Scientist: The target is a bacterial D-alanyl-D-alanine dipeptidase: MQPVEDLREVALESQPPAESGSFRDSELVEVTTLDPSIALDIRYASTNNFMGAVFYDEARAFLQRPAAEGVVAAHRALAEHGLGILIHDGYRPWYVTKMFWDATPEAQKVFVANPASGSRHNRGSAVDLTLYDRSTGLPVRTVGGYDEFSDRSYPEYPGGTDRQRWYRELLRDAMEAAGFTVYEAEWWHFDHGDWREYRIQNARFDEIADTGPP

The starting design is a 93-residue minibinder: SELDRQLNTAVNALETHFADFKKKVHDGAAIAEIERLLVKLKALAQQIKDIHAAGGDPDEIETLKGKFKIVYFQIRNILIVKLQAAGYNTDDL

Where do they meet?

Colleague: Binder helix 3 runs across the target's aromatic F111, F149, Y154 and Y183, with charged R120, D151, E184 and R196 nearby. Helix 1 rests on the target's E106 and V110. Mutations always refer to the binder, and residues numbered above 93 belong to the target. All structures and changes in binding here are computed, not measured.

Scientist: The first step is T63N/G66V/K67V, in helix 3. T63 touches E184, G66 makes a backbone hydrogen bond to Y183, and K67 lies against Y154. What happens?

Colleague: Predicted affinity decreases, so the start remains the working design. N63 hydrogen-bonds to E184 and V66 contacts Y183 and A185, but V67 hardly reaches Y154, and binder E62 and Q74 lose their hydrogen bonds. Those losses may outweigh the gains.

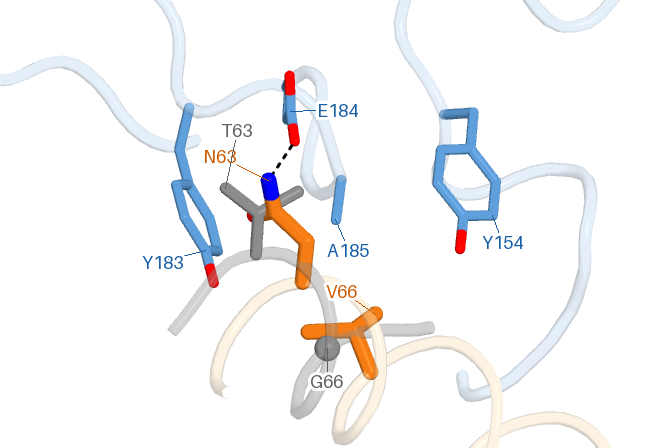
G66V and T63N, with old side chains gray, new ones orange, and target Y154, Y183, E184 and A185 blue. These views use one predicted model apiece and draw its polar contacts as dashes; the text goes by what most predictions agree on, which may be fewer bonds.

Scientist: And F68W/F73I/Q74I? F68 sits on V110 and F111, F73 on F111 and F149, and Q74 hydrogen-bonds to D151.

Colleague: It is strongly disfavored by the calculation. No reliable bound arrangement emerges, so there are no contacts to explain why.

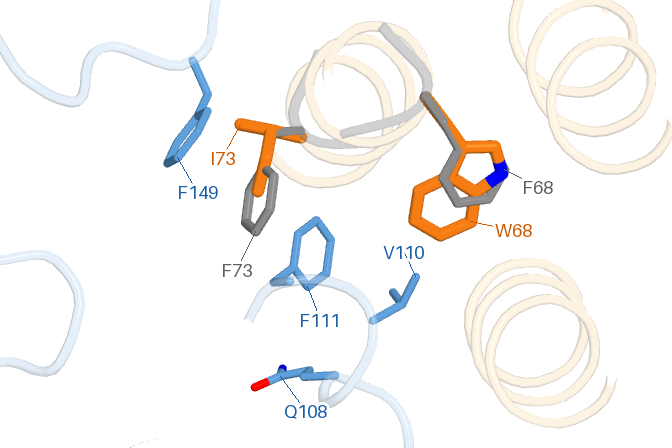
F73I and F68W beside target Q108, V110, F111 and F149.

Scientist: What about E62Q/K67F/F73L? E62 has a backbone hydrogen bond to Y183, K67 touches Y154, and F73 meets F111 and F149.

Colleague: That is predicted to weaken binding greatly. Q62 keeps the bond and F67 spreads over Y154, E184 and A185, while L73 trades F111 for the target's F50. Losing the ring at 73, or either charge, could be responsible.

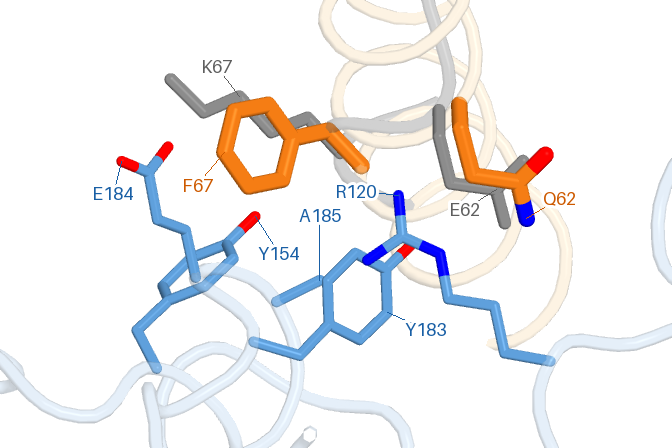
K67F and E62Q near target R120, Y154, Y183 and E184.

Scientist: E62K/Y72F/F73P changes E62 and F73 again, along with Y72, which leans on Q108 and F111. How does it fare?

Colleague: It underperforms badly in silico, and the binder cannot be placed with confidence. Proline may disrupt helix 3, and lysine may repel the nearby R120.

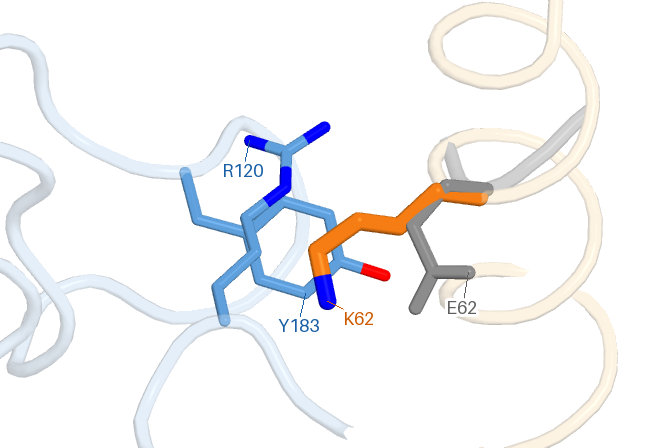
E62K with target R120 and Y183.

Scientist: Next is Q6E/T63V/G66S. Q6, in helix 1, touches V110, T63 touches E184, and G66 bonds to Y183.

Colleague: This is predicted to boost binding and becomes the working design. E6 adds W101, V63 adds Y183, and S66 both contacts and hydrogen-bonds to Y183. Binder E62 and K67 gain salt bridges to R120 and E184 respectively, and binder K69 bonds to the F111 backbone. Helix 3 may be seated better.

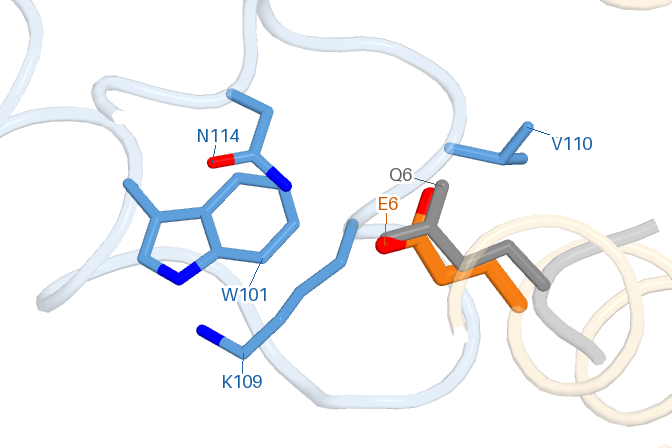
Q6E among target W101, K109, V110 and N114.

Scientist: And E6Q/V63T/L93I? E6 contacts W101 and V110, V63 contacts Y183 and E184, and the terminal L93 has no lasting partner.

Colleague: The calculation disfavors it. Q6 loses W101, T63 loses Y183, and binder K69 loses its hydrogen bond. Since I93 also stays off the target, E6, V63 or both probably contributed to the previous gain.

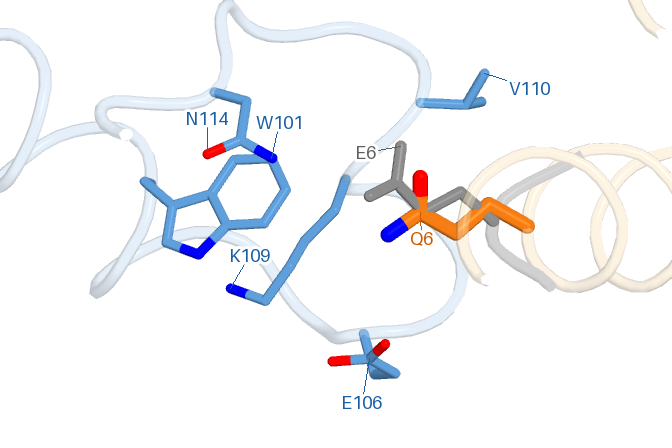
E6Q near target W101, E106 and V110.

Scientist: What does E2P/V63R/K69R do? E2, in helix 1, grazes W101 and N114, and V63 meets Y183 and E184. K69 lies on F111 and F149, bonding to the F111 backbone.

Colleague: Predicted affinity decreases sharply. R63 and R69 form salt bridges to E184 and E186, but P2 makes no stable contact, and binder E62 loses its bridge and S66 its hydrogen bond. The bulky arginines may displace their neighbors.

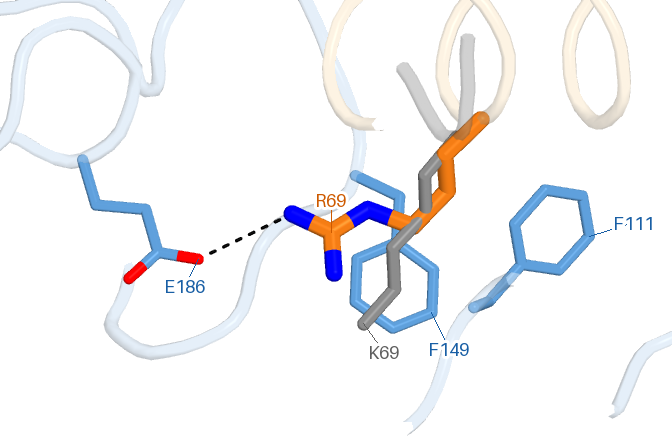
K69R with target F111, F149 and E186.

Scientist: How about E6I/K67V/F73V? E6 touches W101 and V110, K67 touches Y154 and pairs with E184, and F73 meets the target's F50, F111 and F149.

Colleague: It underperforms in silico. I6 adds K109, but V67 cannot form the salt bridge and V73 loses the target's F50. Valine may be too short at both sites.

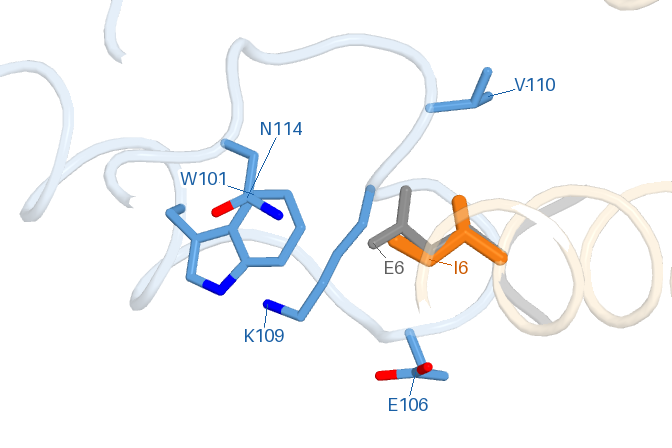
E6I beside target W101, K109 and V110.

Scientist: Then E6Y/A10R/S66L? E6 rests on W101 and V110, A10 in helix 1 skims A107 and V110, and S66 bonds to Y183.

Colleague: It is predicted to diminish binding substantially. Y6 hydrogen-bonds to E106, R10 to the A107 backbone, and L66 contacts Y183 and E186. However, the binder shifts and its E62 loses both partners, suggesting too much added bulk.

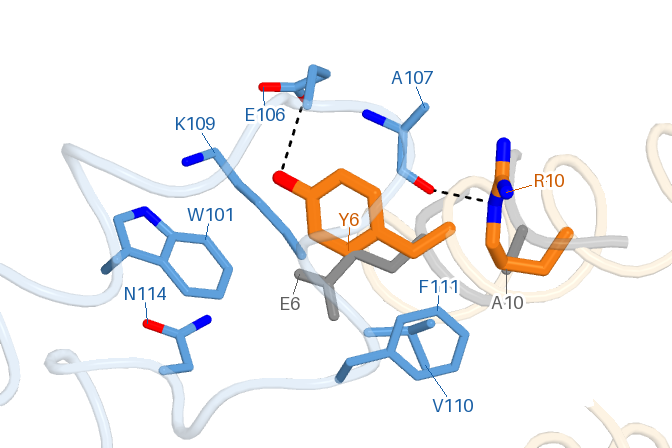
E6Y and A10R among target W101, E106, A107 and F111.

Scientist: What of E62D/K67Q/K69A? E62 pairs with R120, K67 with E184, and K69 bonds to the F111 backbone.

Colleague: It is heavily disfavored by the calculation. D62 keeps its salt bridge, but Q67 and A69 retain only packing. Losing the lysines' polar interactions is a plausible cause.

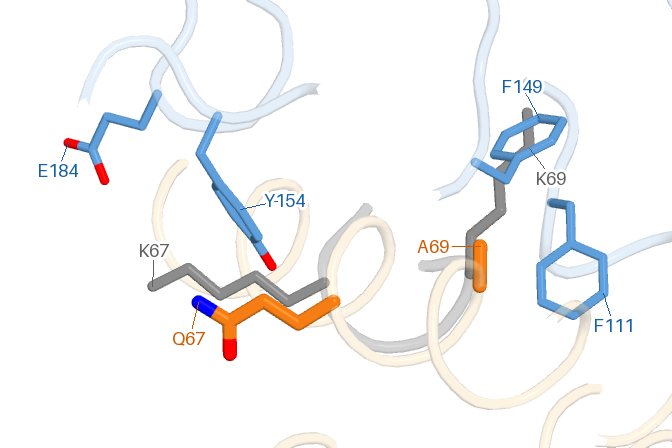
K69A and K67Q with target F111, F149, Y154 and E184.

Scientist: And T9R/D59E/Q74R? T9 in helix 1 touches E106, D59 in helix 3 bridges R120 and R196, and Q74 bonds to D151.

Colleague: Predicted affinity is about unchanged, so the working design stays. R9 pairs with E106 and R74 with D151, while E59 keeps R196 and touches W195 but gives up R120. Gains and losses may cancel.

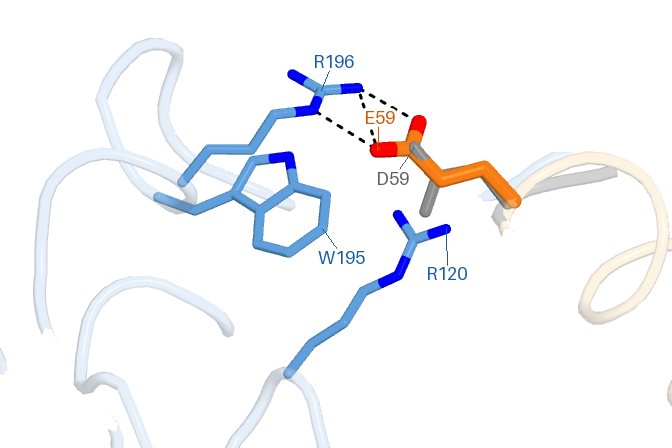
D59E near target R120, W195 and R196.

Scientist: What about S1Q/A13F/F68M? The terminal S1 has no regular contact, A13 in helix 1 just brushes A107, and F68 sits on V110 and F111.

Colleague: Predicted affinity increases, making this the working design. Q1 stays free, F13 rests on A107, and M68 keeps F111. Binder A10 gains F111 and F73 gains Q108, though some contacts go, including binder K69's hydrogen bond. A larger residue at 13 and a flexible one at 68 may fit this patch better together.

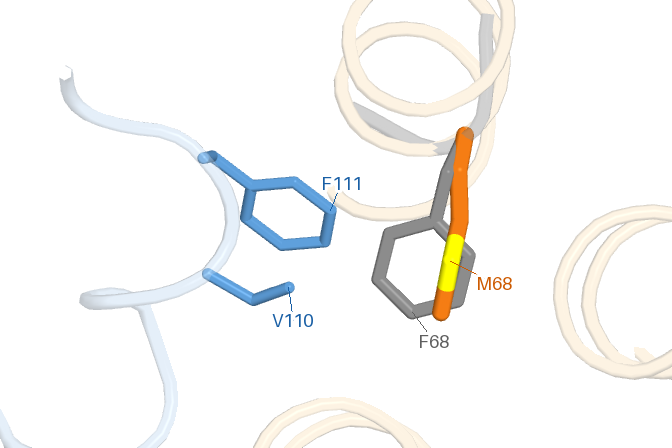
F68M beside target V110 and F111.

Scientist: Next is K67W/I70T/F73L. K67 engages Y154 and E184, I70 in helix 3 nestles against F149, S150 and Y154, and F73 meets Q108 and F149.

Colleague: This step underperforms severely in silico. W67 touches Y154 and A185 but has no salt bridge, T70 keeps only S150, and L73 only F149. Reduced cover of the target's aromatic rings probably contributes.

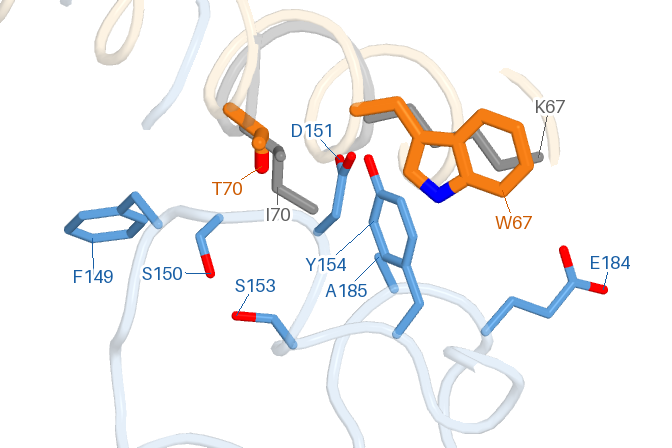
I70T and K67W among target F149, S150, Y154 and E184.

Scientist: And E6R/I70M/F73R? E6 now touches V110, I70 lies on F149, S150 and Y154, and F73 on Q108 and F149.

Colleague: It is predicted to weaken binding. R6 pairs with E106 and M70 reaches S153 and A185, but R73 keeps only F149. Binder E62 loses its salt bridge and Q74 its hydrogen bond, perhaps because helix 3 sits less snugly.

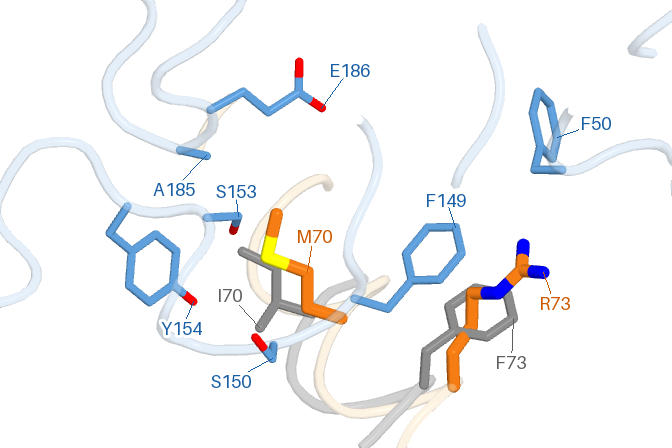
I70M and F73R with target F149, S153, Y154 and A185.

Scientist: How does A10W/E62D/I70N fare? A10 touches F111, E62 holds R120 and Y183, and I70 covers that same patch around F149.

Colleague: There is a large decrease in predicted affinity. W10 moves to V110, D62 loses R120, and N70 hydrogen-bonds to Y154. That bond may not repay the cost of placing a polar amide among aromatic rings.

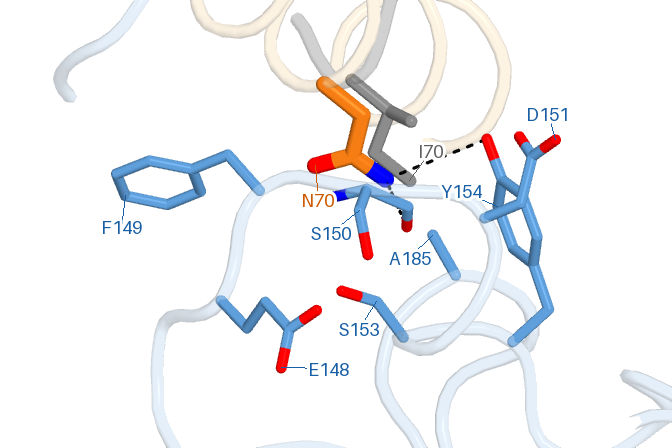
I70N near target F149, S150 and Y154.

Scientist: What about T9N/A10L/I70Y? T9 contacts E106, A10 contacts F111, and I70 again F149, S150 and Y154.

Colleague: The calculation strongly disfavors it. N9 scarcely reaches the target, L10 adds V110, and Y70 adds S153 and a bond to the A185 backbone. Binder S66 loses its packing on Y183 and Q74 its bond to D151, so the larger residues may crowd the interface.

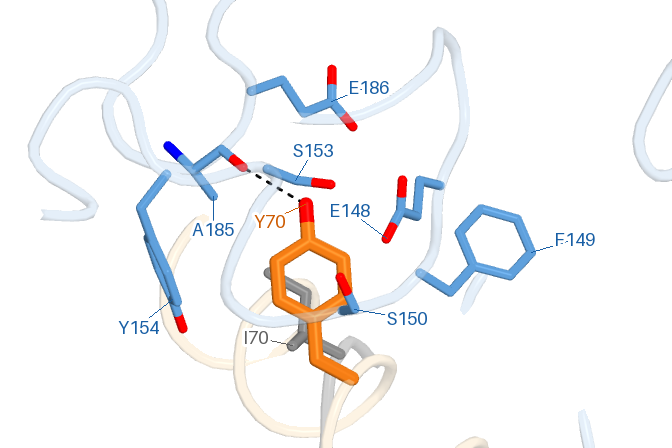
I70Y beside target F149, S153, Y154 and A185.

Scientist: And L7F/Y72L/F73W? L7 in helix 1 rests on V110, Y72 on Q108 and F111, and F73 on Q108 and F149.

Colleague: It is predicted to diminish binding greatly. F7 keeps V110, L72 meets V110 and F111, and W73 meets F111 and F149. Both Q108 contacts vanish, as does binder K67's salt bridge, which may explain the drop.

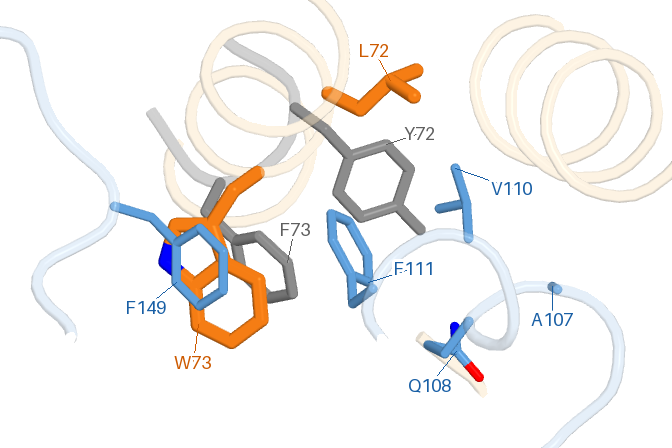
Y72L and F73W with target Q108, V110, F111 and F149.

Scientist: What does K65Q/Y72F/Q74S do? K65 in helix 3 touches V110, Y72 touches Q108 and F111, and Q74 bonds to D151.

Colleague: It performs about equally in silico and is not carried forward. Q65 adds a bond to the V110 backbone, F72 keeps its partners and adds A107, and S74 loses D151. The hydroxyl at 72 and the D151 bond seem dispensable, unless the gains mask their loss.

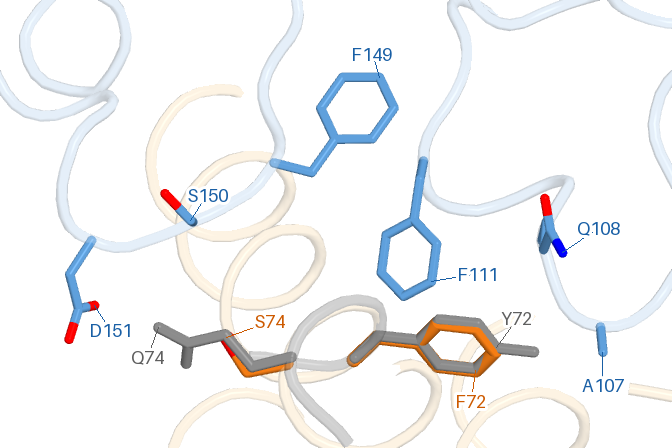
Y72F and Q74S near target A107, Q108, F111 and D151.

Scientist: Which design comes out best overall?

Colleague: The one carrying Q6E/T63V/G66S and S1Q/A13F/F68M, which far outperforms the start in silico and has a confidently modelled interface: QELDRELNTAVNFLETHFADFKKKVHDGAAIAEIERLLVKLKALAQQIKDIHAAGGDPDEIEVLKSKMKIVYFQIRNILIVKLQAAGYNTDDL

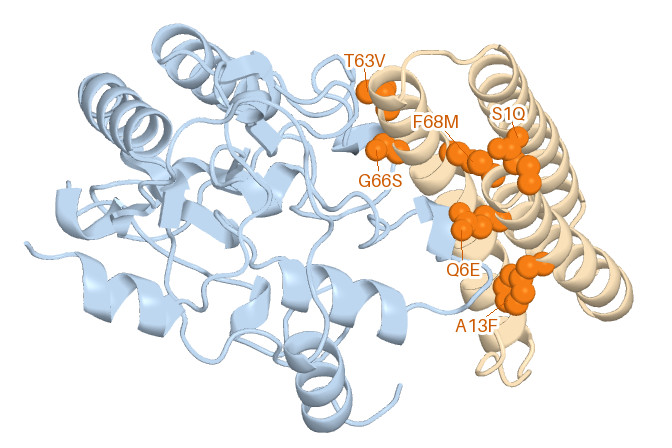
The final complex, with the target pale blue, the binder pale orange, and side chains that differ from the start as orange spheres.

Scientist: So what does this target want from a binder?

Colleague: Mutations came in groups, so individual roles are inferred. The predictions favor a hydrophobic center on helix 3, with isoleucine at 70 against F149 and Y154, phenylalanine at 73, and an aromatic ring at 72 against Q108 and F111. Around it they favor acidic residues at 59 and 62 facing the target's arginines, lysines at 67 and 69, and compact valine and serine at 63 and 66 beside Y183. On the patch from A107 to F111, they favor binder E6, a small A10, and F13 together with M68. Positions 65 and 74 look more tolerant.

The predictions argue against replacing binder K67, I70 or F73, and against adding bulk at 10 or 66, beyond alanine and serine. Extra salt bridges and hydrogen bonds brought no predicted benefit when existing contacts along helix 3 were lost alongside them.